Mutating a nanobody against a spider ribonuclease H

The target is ribonuclease H from the spider Araneus ventricosus, possibly just one domain of the protein. The site combines strands carrying aliphatic and aromatic side chains with neighbouring loops and a helical histidine.

Target sequence: MNPIFIYYTDGSKTDGRTGCGIALFRGGEEIKTLSIRLNNDSSVFMAEAYAIKIALLEAQSLNDSTIPVHIFTDSMSVLKSLEAVNDRFQIITDIKTISENLNCSFHWIKAHVGTHGNERADILAKEATYKDDVDVFLGTP

Starting nanobody (VHH): QVQLVESGGGLVQAGGSLRLSCAASGSISRIYIMGWYRQAPGKQRELVAAITDKGDTEYADSVKGRFTLSRDNAKNTVYLQMNSLKPEDTAVYYCNVIGNREYWGQGTQVTVSS

Modelled complex:
């Protein structure tokens, strides 16, 4: 058995409320979802990055380092930050550090064009913005 | 615009073989994952096999050992070699491609007669 882990991640901000959505697919089926409300002063960039970080931590907890993990995001700004030599944000450094222990790849996907996994992540992120309680507090910039 | 061209389906006796192919053409920047799903009448569509741009493969348990997926990156083409076919493999087989967005083929019928 050579499973492939496919994560779709998204961040959303609605009326000042910020959230993350993560959807894990394996064997072509959605097997896990997360909908995480962040503190209101979190930017969309931070939400997008945090969604990716959580996907990596989930992947780390679920497999060994040889199982392929594919992370899809519609955030070009986060992907460009991951490509940069110098990190402006600690969360980007965290993602790079975690990914060193995994067989992972980061991919850009176009938003809102009918890609099922991205639509799922988008829904989950928006649902998170409607939660009353903050699930995770990201540090003040 | 990306187009998926599927071929190789048809009618075959149990125990026989078929080879499906799917070529992705058009304005394609990068393809990360290619594969095949199938859907039998009255059933949900299920993954048959997938292959990544690095050559890693995943197979449904029901086809493992009988089906082999391979990929020609230069031609953006994926092949599914189906051996030891069973009547249970009868379905419409759909090519699936994930790049900057998800693409689906029109489907090709595979019918395995007893």
């Amino acid at each position: 058995m050579n499973p492939i882990f496919i994560y779709y991640t998204d961040g959303s901000k609605t009326d000042g409320r910020t959230g993350c959505g993560i959807a894990l697919f394996r064997g072509g089926e959605e097997i896990k979802t997360l909908s995480i409300r962040l503190n209101n002063d979190s930017s969309v960039f931070m939400a997008e990055a945090y969604a990716i970080k959580i996907a990596l931590l989930e992947a780390q907890s679920l497999n060994d380092s040889t199982i392929p993990v594919h992370i899809f995001t519609d955030s070009m700004s986060v992907l460009k930050s991951l490509e940069a030599v110098n990190d402006r944000f600690q969360i980007i450094t965290d993602i790079k550090t975690i990914s060193e222990n995994l067989n992972c790849s980061f991919h850009w996907i176009k938003a809102h064009v009918g890609t099922h996994g991205n639509e799922r992540a988008d829904i989950l992120a928006k649902e998170a913005t409607y939660k009353d309680d903050v699930d995770v507090f990201l540090g003040t910039p | 615009q990306v187009q998926l061209v599927e071929s190789g389906g048809g009618l075959v006796q149990a125990g026989g073989s078929l080879r499906l192919s799917c070529a992705a053409s058009g304005s394609i920047s990068r393809i990360y994952i290619m594969g095949w799903y199938r859907q039998a009448p009255g059933k949900q569509r299920e993954l048959v096999a997938a292959i990544t741009d690095k050559g890693d493969t995943e197979y449904a348990d029901s086809v493992k050992g009988r089906f082999t997926l391979s990929r020609d990156n230069a031609k953006n083409t994926v092949y599914l070699q189906m051996n030891s076919l069973k009547p249970e493999d009868t379905a419409v087989y759909y090519c699936n491609v994930i790049g900057n967005r998800e693409y689906w083929g029109q489907g090709t019928q595979v019918t395995v007669s007893s």

All structures and binding effects here come from computation, not experiment. Numbering runs sequentially along each chain, without an antibody scheme. Mutations are always in the binder, and each round builds on the parent, the best design so far.

Round 1 is p.Ile33Leu/p.Glu58Gln/p.Glu102His. Ile33 rests on target Ile6 and Phe72, Glu58 meets target Pro3, Ile4 and Gly27, and Glu102 hydrogen-bonds with target Thr115 and His116. Of parent and variant, the better predicted binder is the parent, by far. The variant has no reliable docked position, and no single mutation can be blamed.

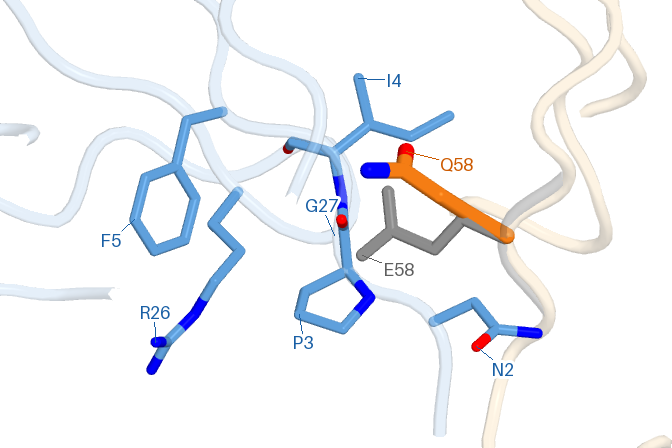
p.Glu58Gln overlaid on the parent's pose near target Pro3, Ile4 and Gly27, with the old side chain gray, the new orange and the target blue. The close-ups each come from a single predicted structure, whose polar contacts are dashed; only those that persist from model to model count as bonds in the text.

Round 2 is p.Tyr32Trp/p.Asp53Asn/p.Asn100Glu. Tyr32 in CDR1 lies against target Phe72 and His107, Asp53 grazes target His70, and Asn100 in CDR3 contacts target Trp108 and Lys110. This binder is a stronger predicted hit and becomes the parent. Trp32 adds a hydrogen bond to the target Trp108 backbone, Glu100 keeps the old contacts, and binder Asp56 now bonds to target His70. The added bonds may outweigh some packing lost elsewhere, but credit belongs to the set.

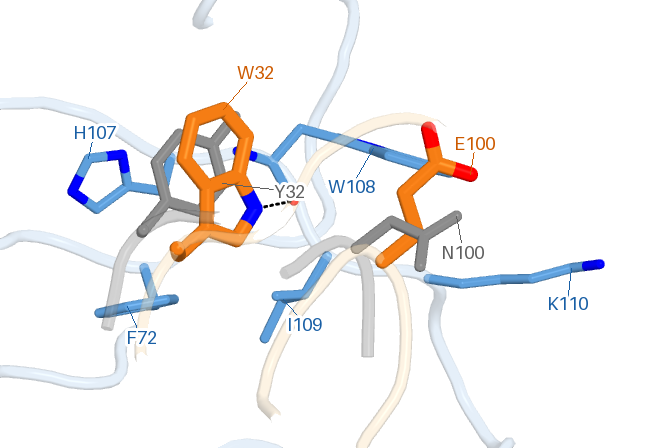
p.Tyr32Trp and p.Asn100Glu with target Phe72, His107, Trp108 and Lys110.

Round 3, p.Asn53Pro, changes a CDR2 residue that brushes target His70 and His107. Once it is in the sequence, predicted affinity is much lower. Pro53 makes no lasting contact. With so little contact to lose, proline's restricted backbone is the likelier problem.

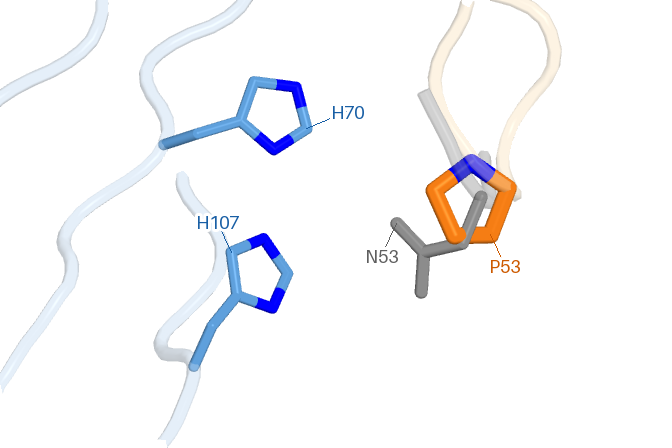
p.Asn53Pro with target His70 and His107.

Round 4 is p.Thr57Gly, where the CDR2 threonine skims target Pro3 and Ile4. Of the two designs, the parent is predicted to bind far better. Gly57 still grazes the target's N-terminus, and binder Glu58 even gains a salt bridge to target Arg26. Contacts don't explain the drop, though glycine may loosen the binder's backbone.

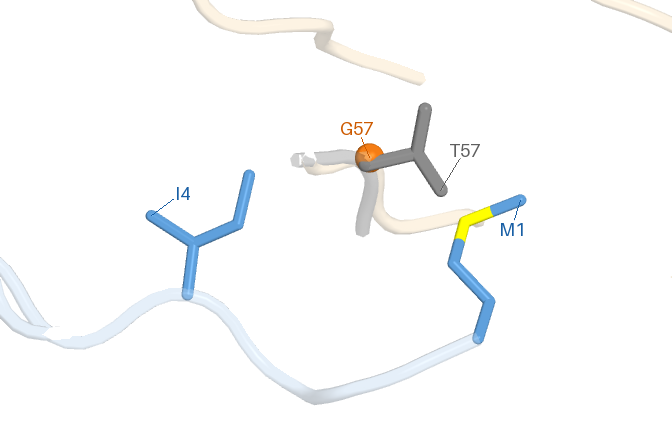
p.Thr57Gly with target Met1 and Ile4.

Round 5 is p.Asn53Asp/p.Ile98Val/p.Glu102Gly. Asn53 is peripheral, Ile98 lightly touches target Tyr8 and Phe72, and Glu102 holds target Thr115 and His116. The result is a much weaker predicted hit, with no dependable placement. Losing the Glu102 side chain could release CDR3, although that mutation isn't isolated.

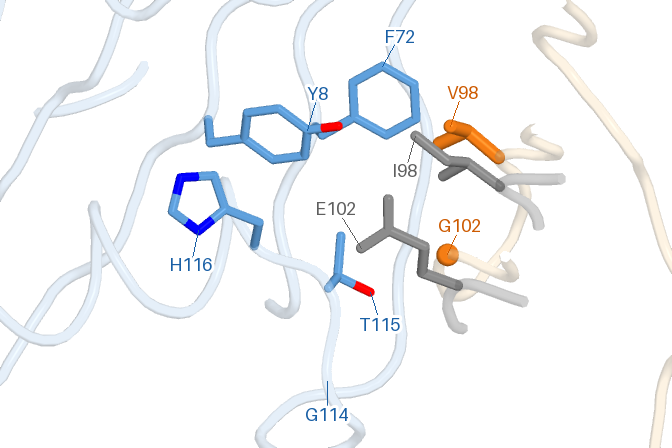
p.Glu102Gly and p.Ile98Val with target Tyr8, Phe72, Thr115 and His116.

Round 6 is p.Arg30Ala/p.Ile33Val/p.Thr52Ala. Arg30 has no regular partner, Ile33 covers target Ile6 and Phe72, and Thr52 meets target His70. With these in place, expected affinity is lower. Ala52 keeps its contact, but Val33 only grazes target Ile6 and loses Phe72, suggesting that valine underfills this hydrophobic patch.

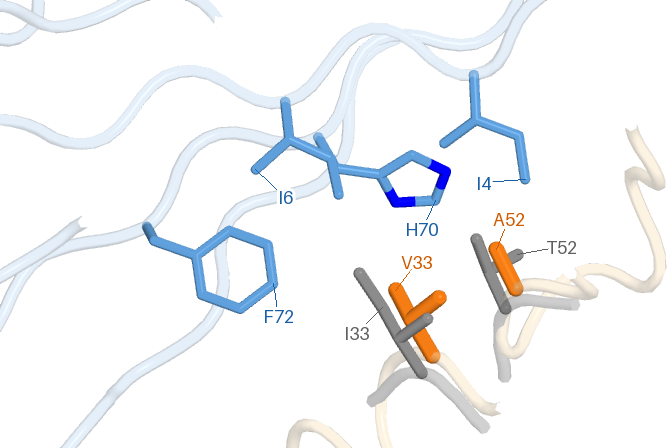
p.Thr52Ala and p.Ile33Val with target Ile4, Ile6, His70 and Phe72.

Round 7 is p.Glu100Met. Glu100 leans on target Trp108 and pairs backbone to backbone with target Lys110. The better predicted binder is the parent, by a wide margin. Met100 keeps both interactions, so contacts offer no explanation. Perhaps a polar side chain better suits the surroundings of that lysine.

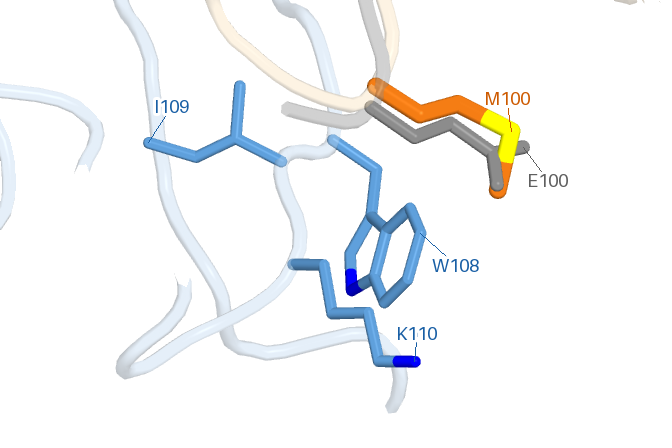
p.Glu100Met with target Trp108, Ile109 and Lys110.

Round 8 is p.Asp56Glu in CDR2. Asp56 touches target Ile4 and Pro68 and hydrogen-bonds to target His70. The variant is a stronger predicted hit and takes over as parent. Glu56 gives up the isoleucine contact and keeps the other two. Its extra methylene may let the carboxylate meet the histidine with less strain.

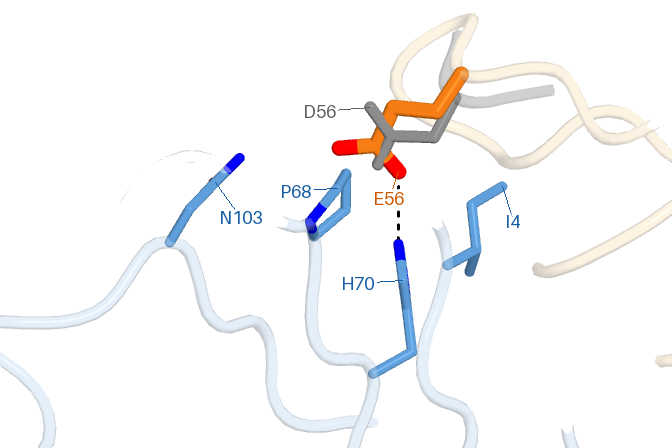
p.Asp56Glu with target Ile4, Pro68 and His70.

Round 9, p.Tyr59Gly, removes a CDR2 ring with no persistent target contact. With glycine there, computed affinity is essentially unchanged, and the parent stays. Gly59 merely brushes target Asn2, so this position probably contributes little to the interface.

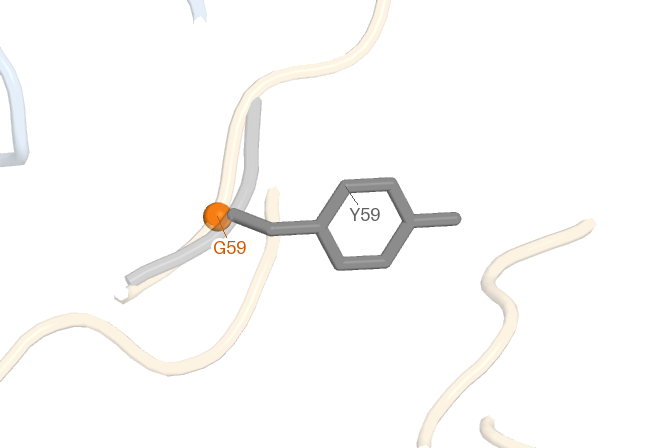
p.Tyr59Gly, with no target residue near enough to draw.

Round 10 is p.Thr52His, at a CDR2 threonine now nestled against target Ile4 and His70. Between the two, the prediction strongly favors the parent. The variant finds no convincing binding position, plausibly because an imidazole ring is too bulky for this space.

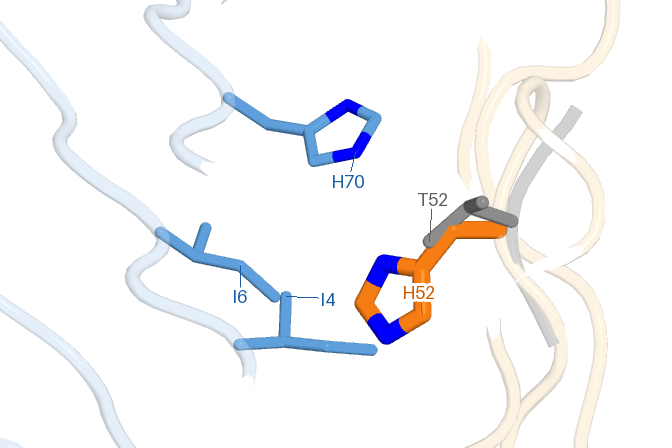
p.Thr52His overlaid on the parent's pose near target Ile4, Ile6 and His70.

Round 11 is p.Arg101Met in CDR3. Arg101 rests on target Val113, close to the like charge of target Lys110. This binder is a comparable predicted hit and isn't kept. Met101 preserves the valine contact, which suggests that flexible aliphatic packing matters more here than charge.

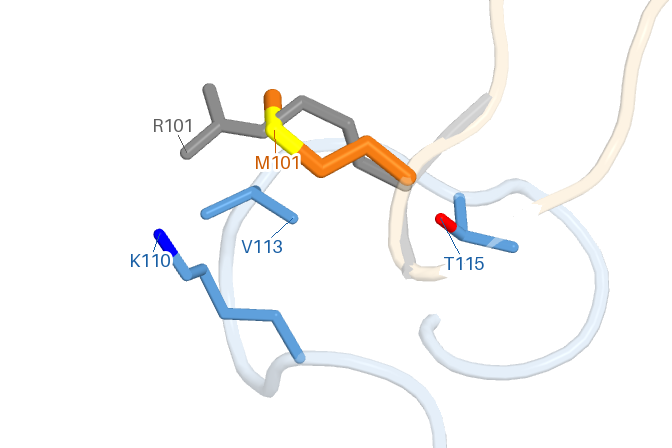
p.Arg101Met with target Lys110, Val113 and Thr115.

Round 12 is p.Ile33Val/p.Glu100Asp/p.Glu102Asn. The old residues respectively engage target Ile6 and Phe72, Trp108 and Lys110, and Thr115 and His116. Once all three are in, modelled affinity is far lower, and no trustworthy complex emerges. Each side chain is shorter, so several contacts may slip out of reach together.

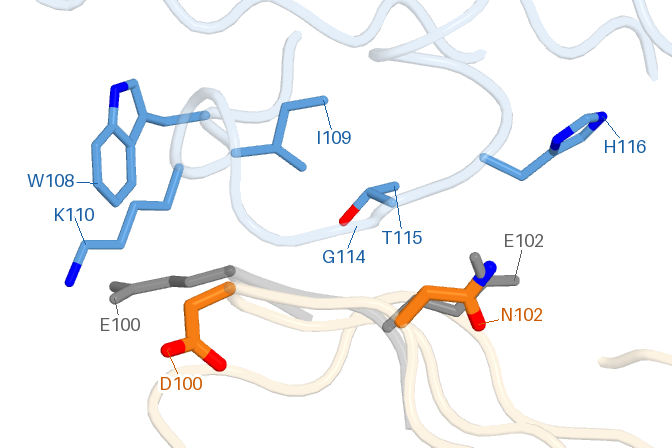
p.Glu102Asn and p.Glu100Asp overlaid on the parent's pose near target Trp108, Lys110, Thr115 and His116.

Round 13 is p.Trp32Phe/p.Gly99Ile/p.Glu100Asp. Trp32 lies on target Phe72 and His107 and bonds to target Trp108, which binder Gly99 grazes and Glu100 leans on. The parent is by far the better predicted binder, and the variant's placement is uncertain. Phenylalanine lacks a side-chain hydrogen-bond donor, isoleucine may crowd CDR3, and aspartate has less reach, so any could contribute.

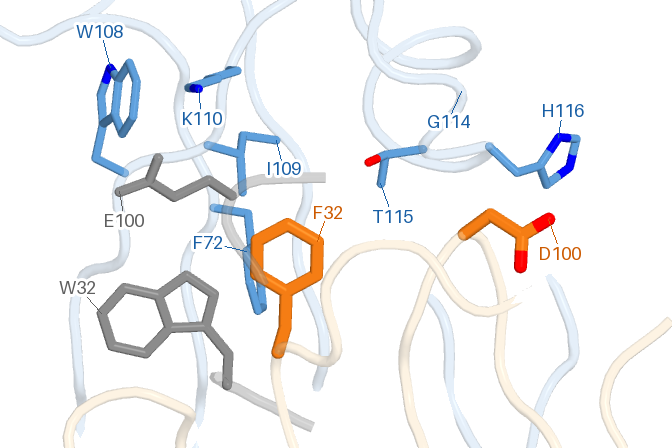
p.Trp32Phe and p.Glu100Asp with target Phe72, Trp108 and Lys110.

Round 14 is p.Trp32Tyr/p.Lys54Gly/p.Glu56Asp. Trp32 hydrogen-bonds to target Trp108, Lys54 to target Asn103 and Ser105, and Glu56 to target His70. This binder is a far weaker predicted hit. Tyr32 retains the tryptophan's contacts, but Gly54 loses touch with the target and Asp56 keeps only target Pro68. The missing CDR2 hydrogen bonds are the likely cost.

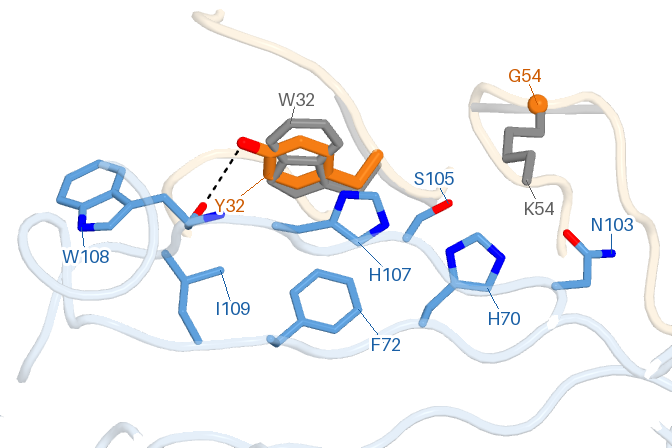
p.Trp32Tyr and p.Lys54Gly with target Phe72, Asn103, Ser105 and His107.

Round 15 is p.Arg30Ile/p.Glu58Gly/p.Glu100Asn. Arg30 has no stable contact, Glu58 touches target Ile4 and bonds to the target Gly27 backbone, and Glu100 meets target Trp108 and Lys110. With these mutations, expected affinity is much lower, and docking is unresolved. Asn100 was compatible with docking in the starting design, so suspicion falls mainly on Gly58, without proof.

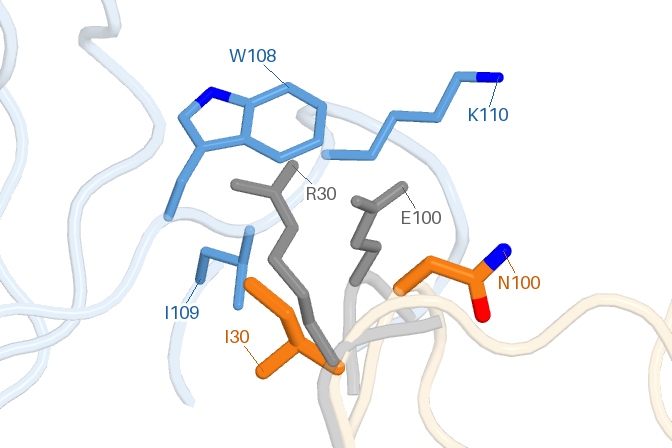
p.Glu100Asn and p.Arg30Ile overlaid on the parent's pose, with target Trp108, Ile109 and Lys110.

Round 16 is p.Trp32Tyr alone, replacing the ring that contacts target Phe72, His107 and Trp108. Neither design is clearly the better predicted binder, so Trp32 stays. Tyr32 reproduces both the packing and the hydrogen bond. This points to the CDR2 mutations in round 14, and cautions against crediting tryptophan alone for round 2.

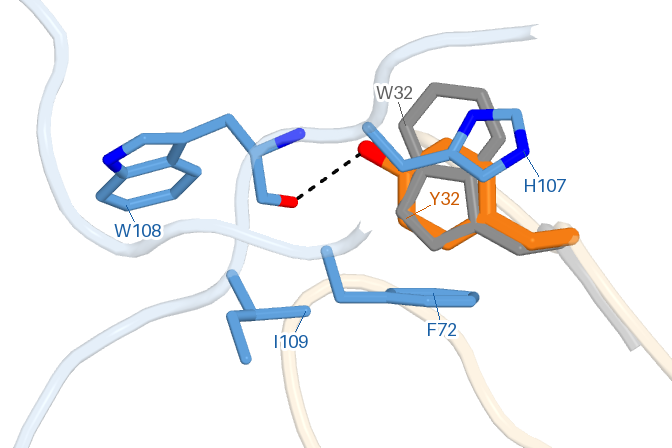
p.Trp32Tyr with target Phe72, His107 and Trp108.

Round 17 is p.Ile33Leu/p.Thr57Tyr/p.Glu102Gly. Ile33 sits on target Ile6 and Phe72, Thr57 skims target Ile4, and Glu102 bonds to target Thr115 and His116. The variant is a much weaker predicted hit with no settled binding mode. Every variant replacing Glu102 shares that fate, which suggests an anchoring role, although other mutations always came along.

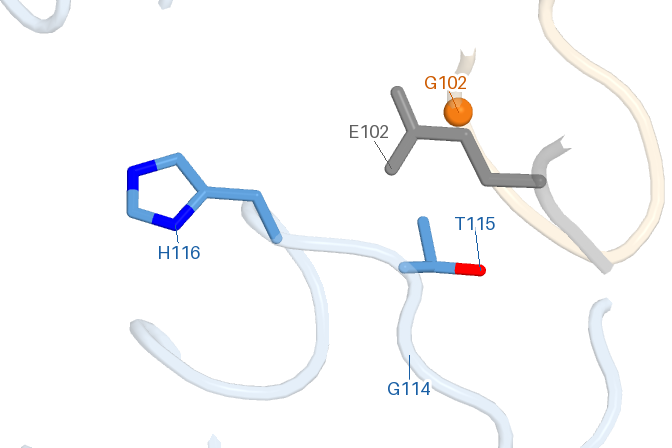
p.Glu102Gly with target Gly114, Thr115 and His116.

Round 18 is p.Arg101Phe, replacing the arginine beside target Lys110 and Val113. With phenylalanine in place, predicted affinity is lower. Phe101 contacts both residues and removes the charge repulsion, so the contacts don't account for the loss. A rigid ring may fit less comfortably than flexible arginine or methionine.

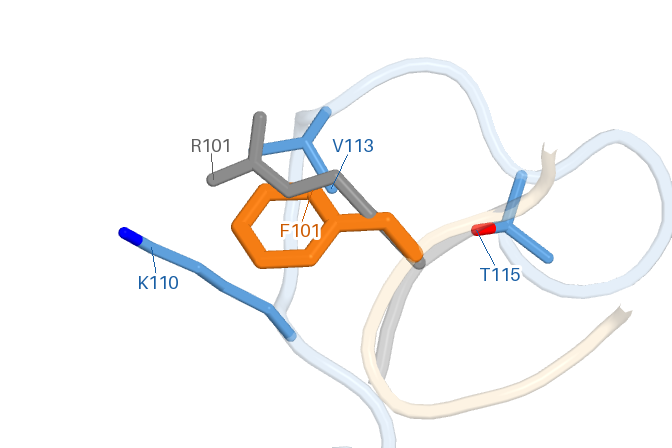
p.Arg101Phe with target Lys110, Val113 and Thr115.

The best design overall comes from round 8 and carries p.Tyr32Trp/p.Asp53Asn/p.Asp56Glu/p.Asn100Glu. It is predicted to bind better than the start, with a confidently modelled interface.

Final sequence: QVQLVESGGGLVQAGGSLRLSCAASGSISRIWIMGWYRQAPGKQRELVAAITNKGETEYADSVKGRFTLSRDNAKNTVYLQMNSLKPEDTAVYYCNVIGEREYWGQGTQVTVSS

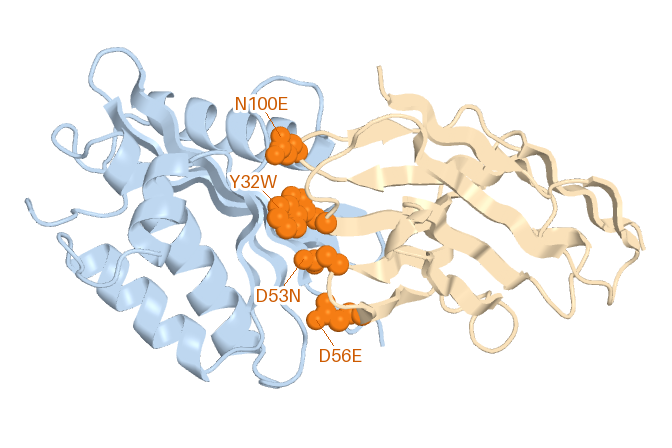
The final complex, with the target pale blue, the binder pale orange and side chains that differ from the start as orange spheres.

In CDR1, the predictions favor an aromatic hydrogen-bond donor, tryptophan or tyrosine, at position 32 against target Phe72 and His107, with Ile33 covering target Ile6 and Phe72. In CDR2 they favor a small residue at 52, Lys54 reaching target Asn103 and Ser105, and Glu58 at target Gly27. Glutamate over aspartate at 56, facing target His70, is the only gain traced to a single mutation. In CDR3 they favor Glu100 beside target Trp108 and Lys110, a flexible chain at 101 on target Val113, and Glu102 at target Thr115 and His116. Support for binder positions 33, 54, 58 and 102 rests on combined mutations.

The predictions disfavor histidine at binder position 52, proline at 53, glycine at 57, methionine at 100 and phenylalanine at 101. Positions 53 and 57 hardly meet the target, so preserving the shape of CDR2 appears to matter alongside preserving its contacts.